The binder covers a surface built mostly from β-strands on Protein PHLOEM PROTEIN 2-LIKE A1-like, from melon (Cucumis melo). This surface combines the N-terminal stretch of the sequence shown with strands near its other end, offering both exposed backbone and hydrophobic side chains.

Target: MAMFKEITWLEAHGKIRQHMLSSTLTYDVLFELLIKPYVTGFIKPTTFALTFPKAAKVVIKENLESRPRSIWFTIKVGEIKVEDKHDCDSDKEYEFSMYNHSEDRKSGLIFKGIHIRPKQPSYGSSS

Starting design, a 63-residue minibinder: MNENEVFPLPITIRRPDGGTLVAILYYRRDGNEWVQSRMELYDADRKKLLRASSPDDPIEIVN

Here is the predicted structure of the unmutated complex.
Amino acid sequence: MAMFKEITWLEAHGKIRQHMLSSTLTYDVLFELLIKPYVTGFIKPTTFALTFPKAAKVVIKENLESRPRSIWFTIKVGEIKVEDKHDCDSDKEYEFSMYNHSEDRKSGLIFKGIHIRPKQPSYGSSS
Amino acid sequence: MNENEVFPLPITIRRPDGGTLVAILYYRRDGNEWVQSRMELYDADRKKLLRASSPDDPIEIVN
């Protein structure tokens, strides 16, 4: 996991390749984060986004300084269901990103990683 | 899908000076799910492993 310290330009992004996903499932995409008690510089909202191959985009803005400290939490940026199965010559990409380009010096955010997991039915765990 | 498959997911971390770092998330297949197992940090310009993360010690990213 990674901790940001005195960063004035926070930006992290990556790409999920379509061939890594089952076409029979819908996947949740979530950032997993922790806010340290000494958090500073996140007074402006941090943007989390998921960009789809057709240029559609889900955008979530979070005030990370208002989040509970010292506990792991997730931010769901969207769901992926594979489309265009008939376009077999291309491997579509889904871009996820987290950014805060404010000039404030930012510390106290821990980024654990990205969860890519099947969306479960609401009643699948009735025990 | 193959339950023994390991999948690397590179994440680009952009720095204020225009440089980049690459964090590689490693996933293992567990049934229908990709489970993250570890993160490694590379200096993209050197393609050098800077540090592997441990559960108790996060990798620091600074200006």

All structures and binding changes here are computed from modelled interfaces, and none is measured. Each variant is made from the running best and compared with it. Swaps always refer to binder residues.

## Variant 1: positions 34 and 62

W34F with V62P is predicted to boost binding. Trp34 hydrogen-bonds to the backbone of target Met20, whereas Phe34 gives up that bond and rests against target Tyr27 and Ile116, which plausibly suit a nonpolar ring. Pro62 only grazes target Lys5, where Val62 made firmer contact. Neither swap can be credited alone, and both enter the running best.

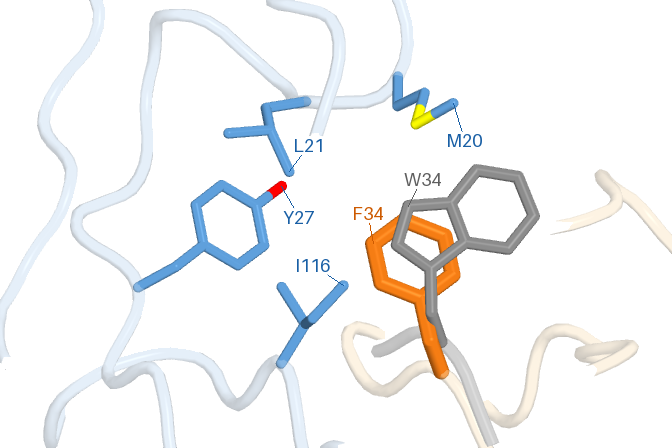
W34F near target Met20, Leu21, Tyr27 and Ile116, with the old side chain gray, the new one orange and target residues blue. These views use one predicted model apiece and draw its polar contacts as dashes; only those that persist from model to model count as bonds in the text.

## Variant 2: position 10

P10T is predicted to boost binding greatly and is carried forward. Pro10 only skims target His13, but Thr10 forms a backbone hydrogen bond with it, taking over from binder Thr12. Proline lacks an amide hydrogen, so removing it probably lets the binder's first strand pair in a new register. The binder settles into a different position, with its Val6 and Phe7 reaching target Ile16.

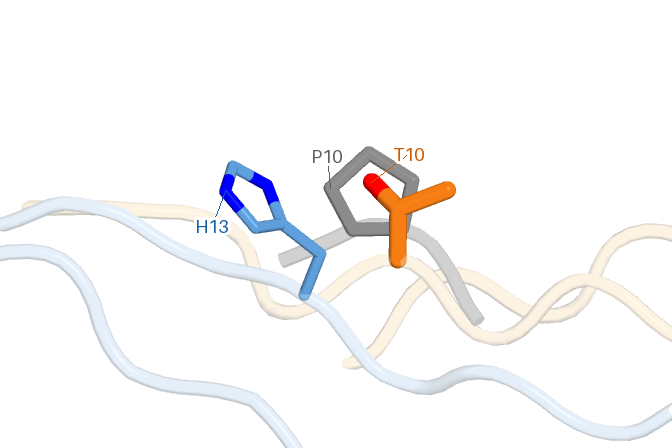
P10T beside target His13, with the old binder laid onto the new pose.

## Variant 3: positions 6, 14, 15 and 29

Combining V6Y, R14Y, R15Q and R29H gives a far poorer predicted binder. In the running best, Val6 touches target Ile16 and Met20, Arg14 pairs with the backbone of target Thr8 and Trp9, and Arg29 bonds to the Met20 backbone. The variant cannot be placed reliably on the target, so the loss cannot be traced to any one swap.

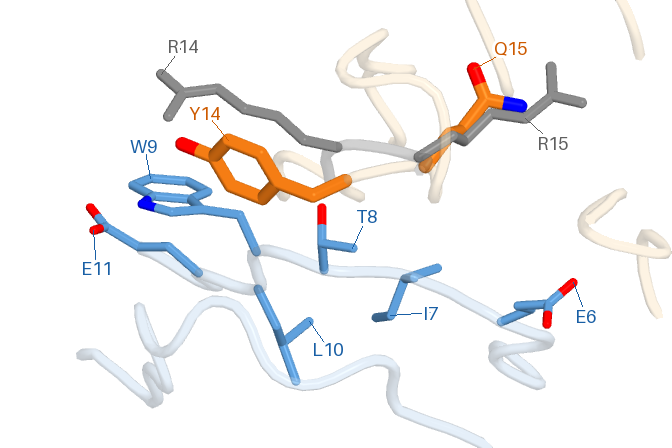
R14Y and R15Q near target residues Glu6 to Glu11, with the variant laid onto the earlier design's pose.

## Variant 4: positions 8, 32, 34 and 61

P8E, N32D, F34Y and I61H leave predicted binding about the same. Tyr34 keeps the hydrophobic contacts of Phe34 and adds hydrogen bonds to the backbone of target Met20 and Ile116. Meanwhile His61 loses the hold of Ile61 on target Met3 and Phe4, and neighboring Ile59 loses its backbone pairing. Gains and losses may cancel, and the running best stands.

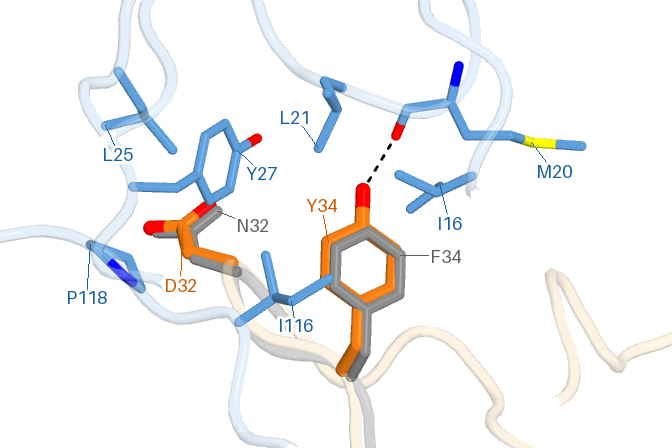
F34Y and N32D among target Ile16, Met20, Leu21, Leu25, Ile116 and Pro118.

## Variant 5: positions 8 and 57

The pair P8A and D57E is computed to be neutral and is not kept. Position 8 only brushes target His13 to Lys15, and position 57 target Met1, before and after. Such marginal contacts probably leave little to gain or lose.

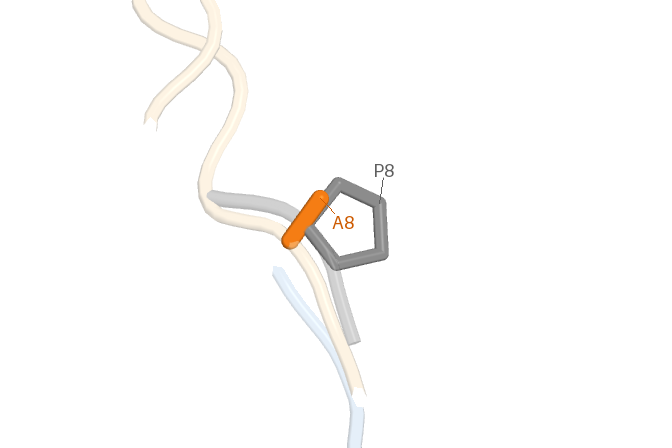
P8A, with no target residue close enough to be drawn.

## Variant 6: positions 27 and 59

Y27L with I59V is computed to be strongly unfavorable. Leu27 still touches target Ile114 but has no hydroxyl to bond to its backbone as binder Tyr27 does. Val59 retains the backbone bonds of Ile59 to target Met1 and Met3. The missing hydroxyl is the likelier cause, although neither swap is tested alone.

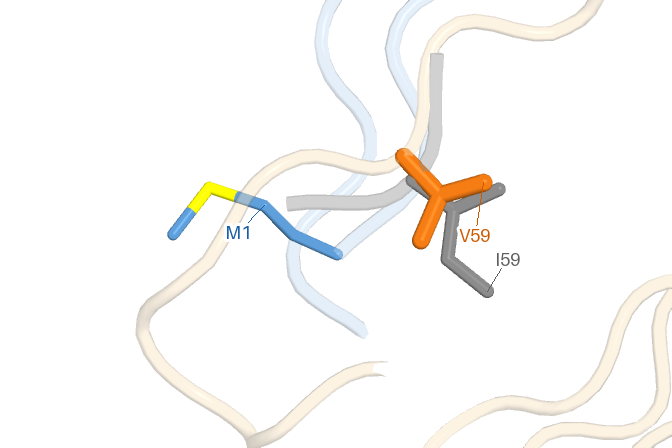
I59V beside target Met1.

## Variant 7: positions 19 and 32

Predicted binding is essentially unchanged by G19S and N32D, so neither is adopted here. Position 19 makes no lasting contact with the target in either form. Asp32, close to asparagine in shape, lies against target Leu25 and Pro118 just as Asn32 does.

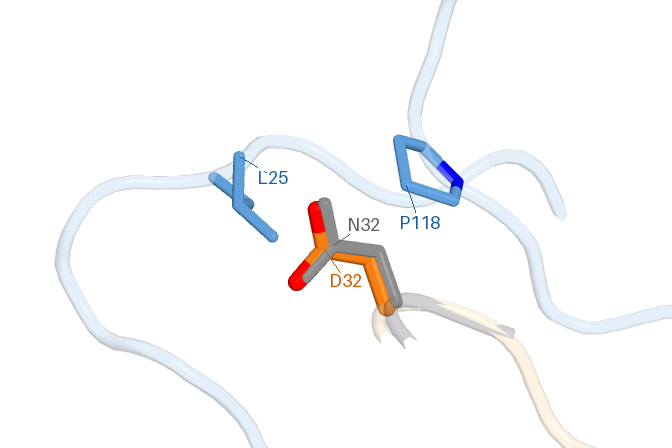
N32D next to target Leu25 and Pro118.

## Variant 8: position 15

R15K makes no appreciable difference to predicted binding, and the running best stays. Arg15 grazes target Glu6 and Thr8, and Lys15 only Thr8. The swap preserves the positive charge at a position that hardly engages the target.

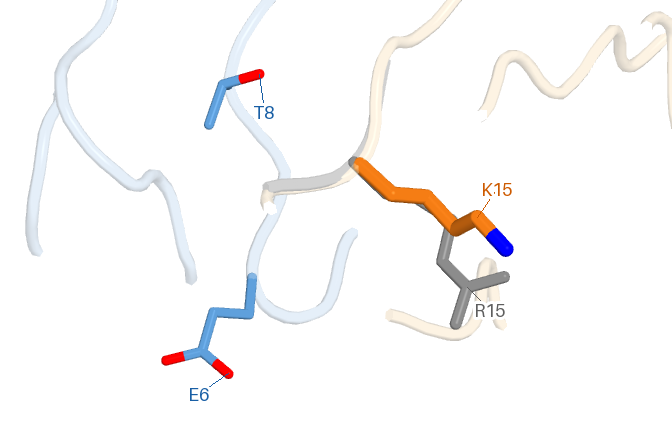
R15K near target Glu6 and Thr8.

## Variant 9: positions 10, 13, 25 and 32

Together, T10E, I13G, L25F and N32D are computed to be neutral and are set aside. Glu10 keeps the backbone bond to target His13, suggesting that this bond does not depend on threonine. Gly13 gives up the packing of Ile13 against target Phe4, Ile7 and Leu10. That may be offset by Phe25, which reaches target Met1, Ala2, Phe111 and Gly113, where binder Leu25 made only glancing contact.

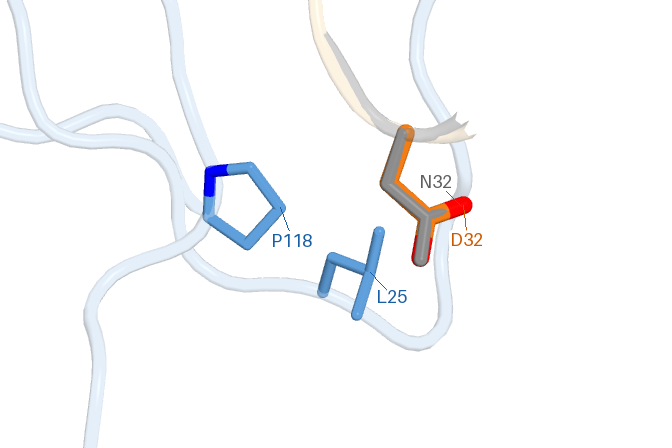
N32D beside target Leu25 and Pro118.

## Variant 10: positions 9 and 12

With L9V and T12R, predicted binding holds level and the running best is unchanged. Leu9 touches target Ala12, His13, Phe96, Phe111 and Ile114, while the shorter Val9 reaches only Phe96. Arg12 keeps the backbone bond of Thr12 to target Glu11 but loses contact with Trp9. The contacts do not explain why these losses cost so little.

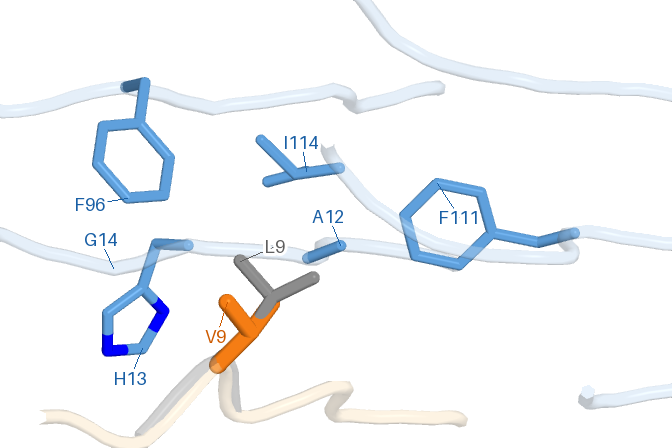
L9V among target Ala12, His13, Phe96, Phe111 and Ile114.

## Variant 11: positions 25 and 60

L25Q with E60D yields a better predicted binder, which becomes the running best. Binder Leu25 only skims target Lys112 and Gly113, but Gln25 lies against Phe111 and hydrogen-bonds to the Lys112 backbone. Asp60 forms a salt bridge with target Lys5, whereas Glu60 merely brushed Met3. Either new interaction could contribute.

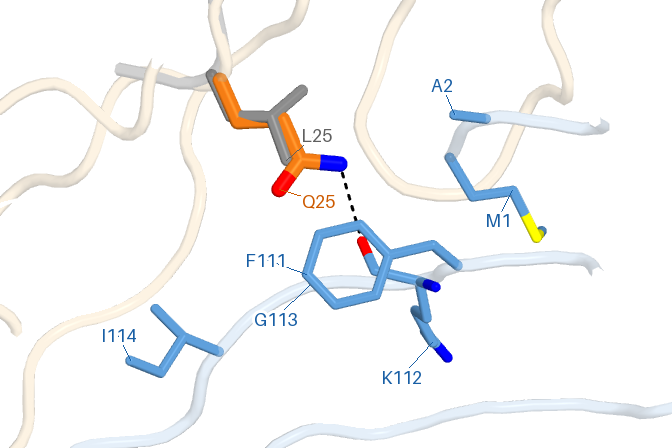
L25Q near target Phe111, Lys112 and Gly113.

## Variant 12: position 25

The reversal Q25L is predicted to diminish binding, so Gln25 stays. Leucine loses both the contact with target Phe111 and the bond to the Lys112 backbone. Because Asp60 is still present, this isolates a benefit of glutamine, probably because its amide can reach a backbone partner that leucine cannot bond to.

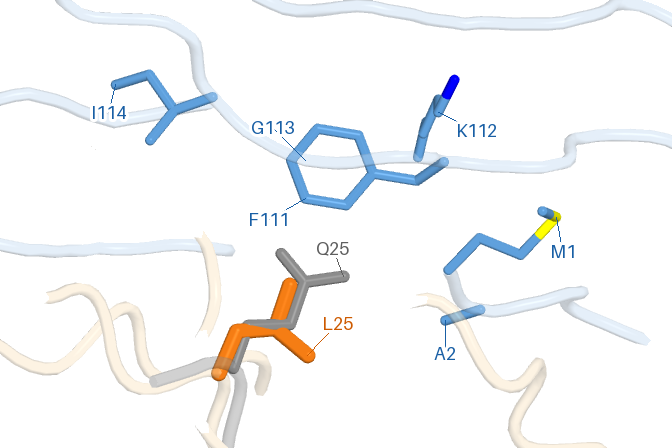
Q25L near target Phe111, Lys112 and Gly113.

## Variant 13: position 13

I13V has little effect on predicted binding and is not retained. Valine is one carbon smaller but still meets target Phe4 and Ile7, so this hydrophobic patch seems to accept either branched side chain.

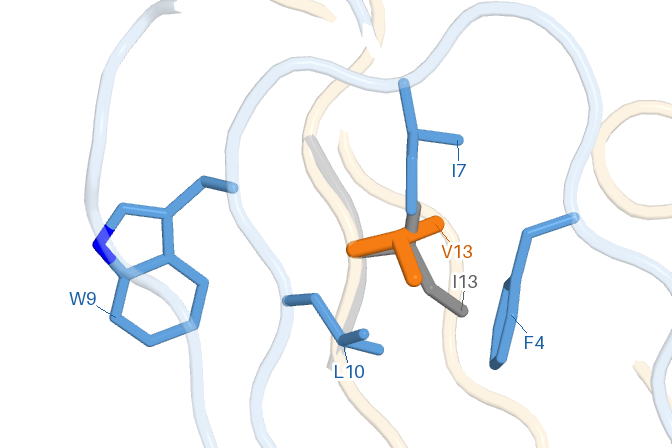
I13V by target Phe4, Ile7, Trp9 and Leu10.

## Variant 14: positions 34 and 60

The combination of F34L and D60E is computed to be unfavorable. Phe34 spans target Ile16, Met20, Leu21 and Ile116, while Leu34 touches only Ile116 and loses the backbone bond to it. Glu60 keeps the salt bridge to target Lys5. This points toward the missing ring, though binder Gln25 also loses its contacts and neither swap is isolated.

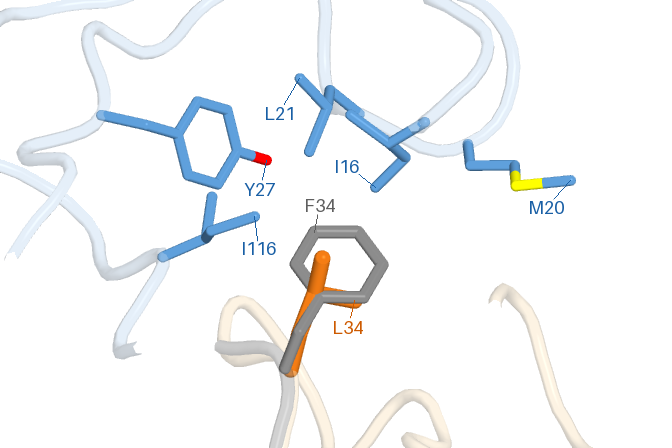
F34L among target Ile16, Met20, Leu21, Tyr27 and Ile116.

## Variant 15: position 12

On its own, T12R is computed to be neutral, and the running best stands. Contact with target Trp9 is lost, but the backbone bond to Glu11 survives. The position appears to work mainly through its main chain.

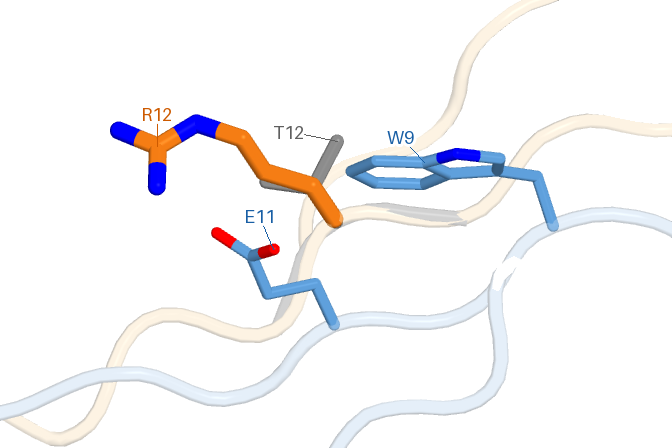
T12R beside target Trp9 and Glu11.

## Variant 16: positions 12, 15, 32 and 55

T12R, R15K, N32D and P55A together are predicted to boost binding, and all are carried forward. The first three behave much as they did in earlier variants, and Ala55 loses the backbone bond of Pro55 to target Met1. Elsewhere, binder Pro16 gains contact with target Ile7, and binder Pro62 with target Glu6. Only P55A is new, but it is not tested alone, and the contacts at the swapped positions do not account for the gain.

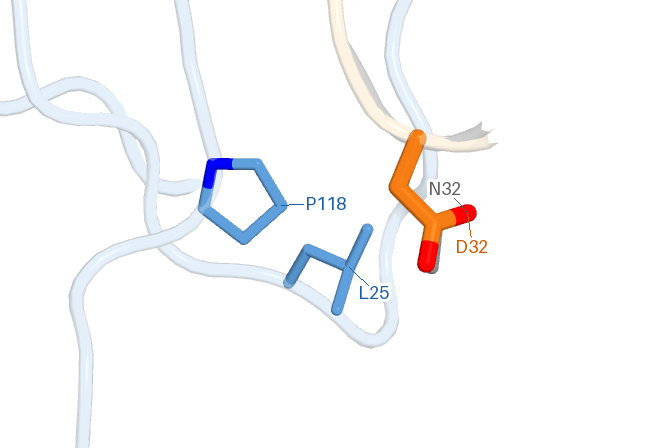
N32D against target Leu25 and Pro118.

## Variant 17: positions 9, 13, 16 and 39

The set L9P, I13T, P16R and M39E is predicted to diminish binding sharply. Pro9 loses the contacts of Leu9 with target Phe96 and Phe111 and, unlike the valine tolerated earlier, may distort the strand. Thr13 no longer reaches target Phe4. Arg16 trades the packing of Pro16 for a salt bridge to target Glu6, but sits near the like charge of target Arg105. Glu39 bonds to the backbone of target Met1 but loses Ala2. Any of these could share the blame.

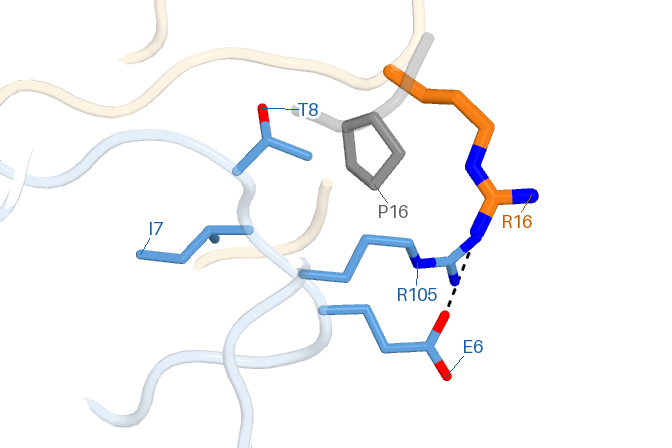
P16R near target Glu6, Ile7, Thr8 and Arg105.

## Variant 18: position 62

P62L makes a poorer predicted binder. Pro62 rests against target Glu6, whereas Leu62 finds no stable contact, and neighboring Ile61 loses its backbone bond to target Lys5. Proline's rigid ring may hold the end of the binder's last strand in place.

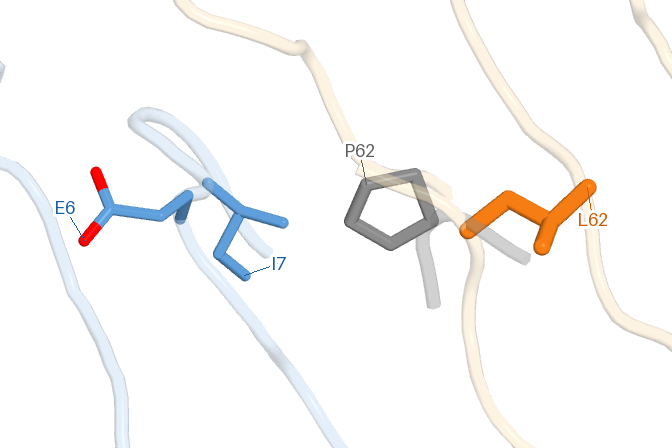
P62L near target Glu6 and Ile7.

## Variant 19: positions 14 and 33

R14M with E33N leaves predicted binding roughly where it was and is not kept. Met14 reproduces the backbone bonds of Arg14 to target Thr8 and Trp9 and its packing against Trp9, so the charge seems dispensable. Asn33 loosens the contact of Glu33 with target Arg117 at no evident cost.

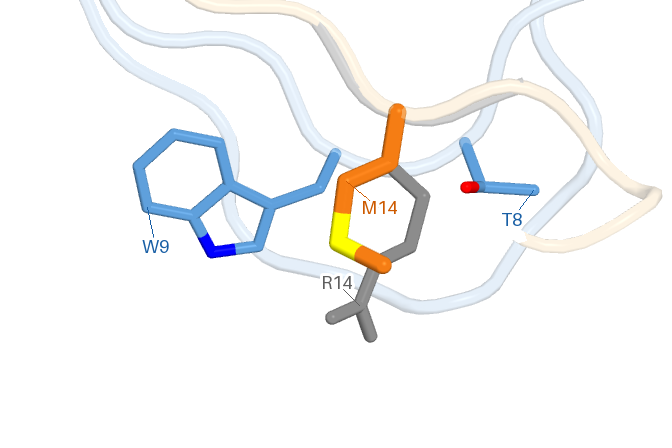
R14M beside target Thr8 and Trp9.

## What the target asks of a binder

The best design overall is variant 16, a far better predicted binder than the start, with a confidently modelled interface. It carries P10T, T12R, R15K, L25Q, N32D, W34F, P55A, E60D and V62P.

Final design: MNENEVFPLTIRIRKPDGGTLVAIQYYRRDGDEFVQSRMELYDADRKKLLRASSADDPIDIPN

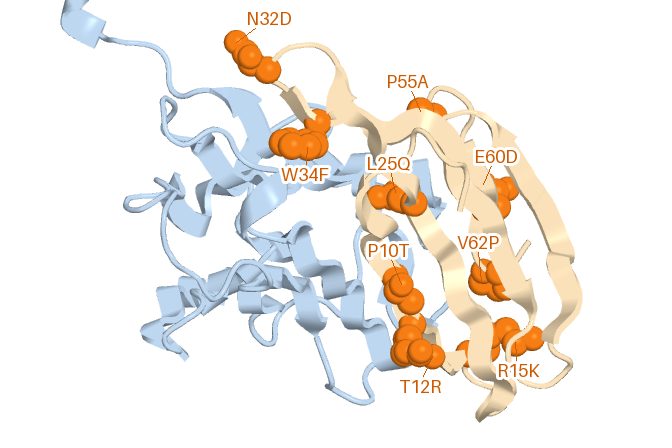
The whole final complex, with the target pale blue, the binder pale orange and side chains that differ from the start as orange spheres.

Above all, the predictions favor backbone pairing. Binder positions 10, 12 and 14 pair with the target between Thr8 and His13, and accept varied side chains, although proline should be avoided at 10. Positions 59 and 61 pair with target Met1, Met3 and Lys5, with an acidic residue at 60 facing Lys5 and proline preferred to leucine at 62.

The favored polar side chains reach exposed target backbone: binder Gln25 bonds to Lys112 and, on evidence from a paired swap, binder Tyr27 to Ile114. An aromatic ring at 34 appears to suit the patch formed by target Ile16, Met20, Leu21 and Ile116. Hydrophobic residues at binder positions 7, 9, 11 and 13 cover target Phe4, Ile7, Phe96 and Phe111, with some latitude in size at 9 and 13.

The predictions disfavor leucine at 25 and 62 and, less certainly, at 27 and 34. Proline at 9 and a positive charge at 16, near target Arg105, also call for caution, although both appear only in combination with other swaps.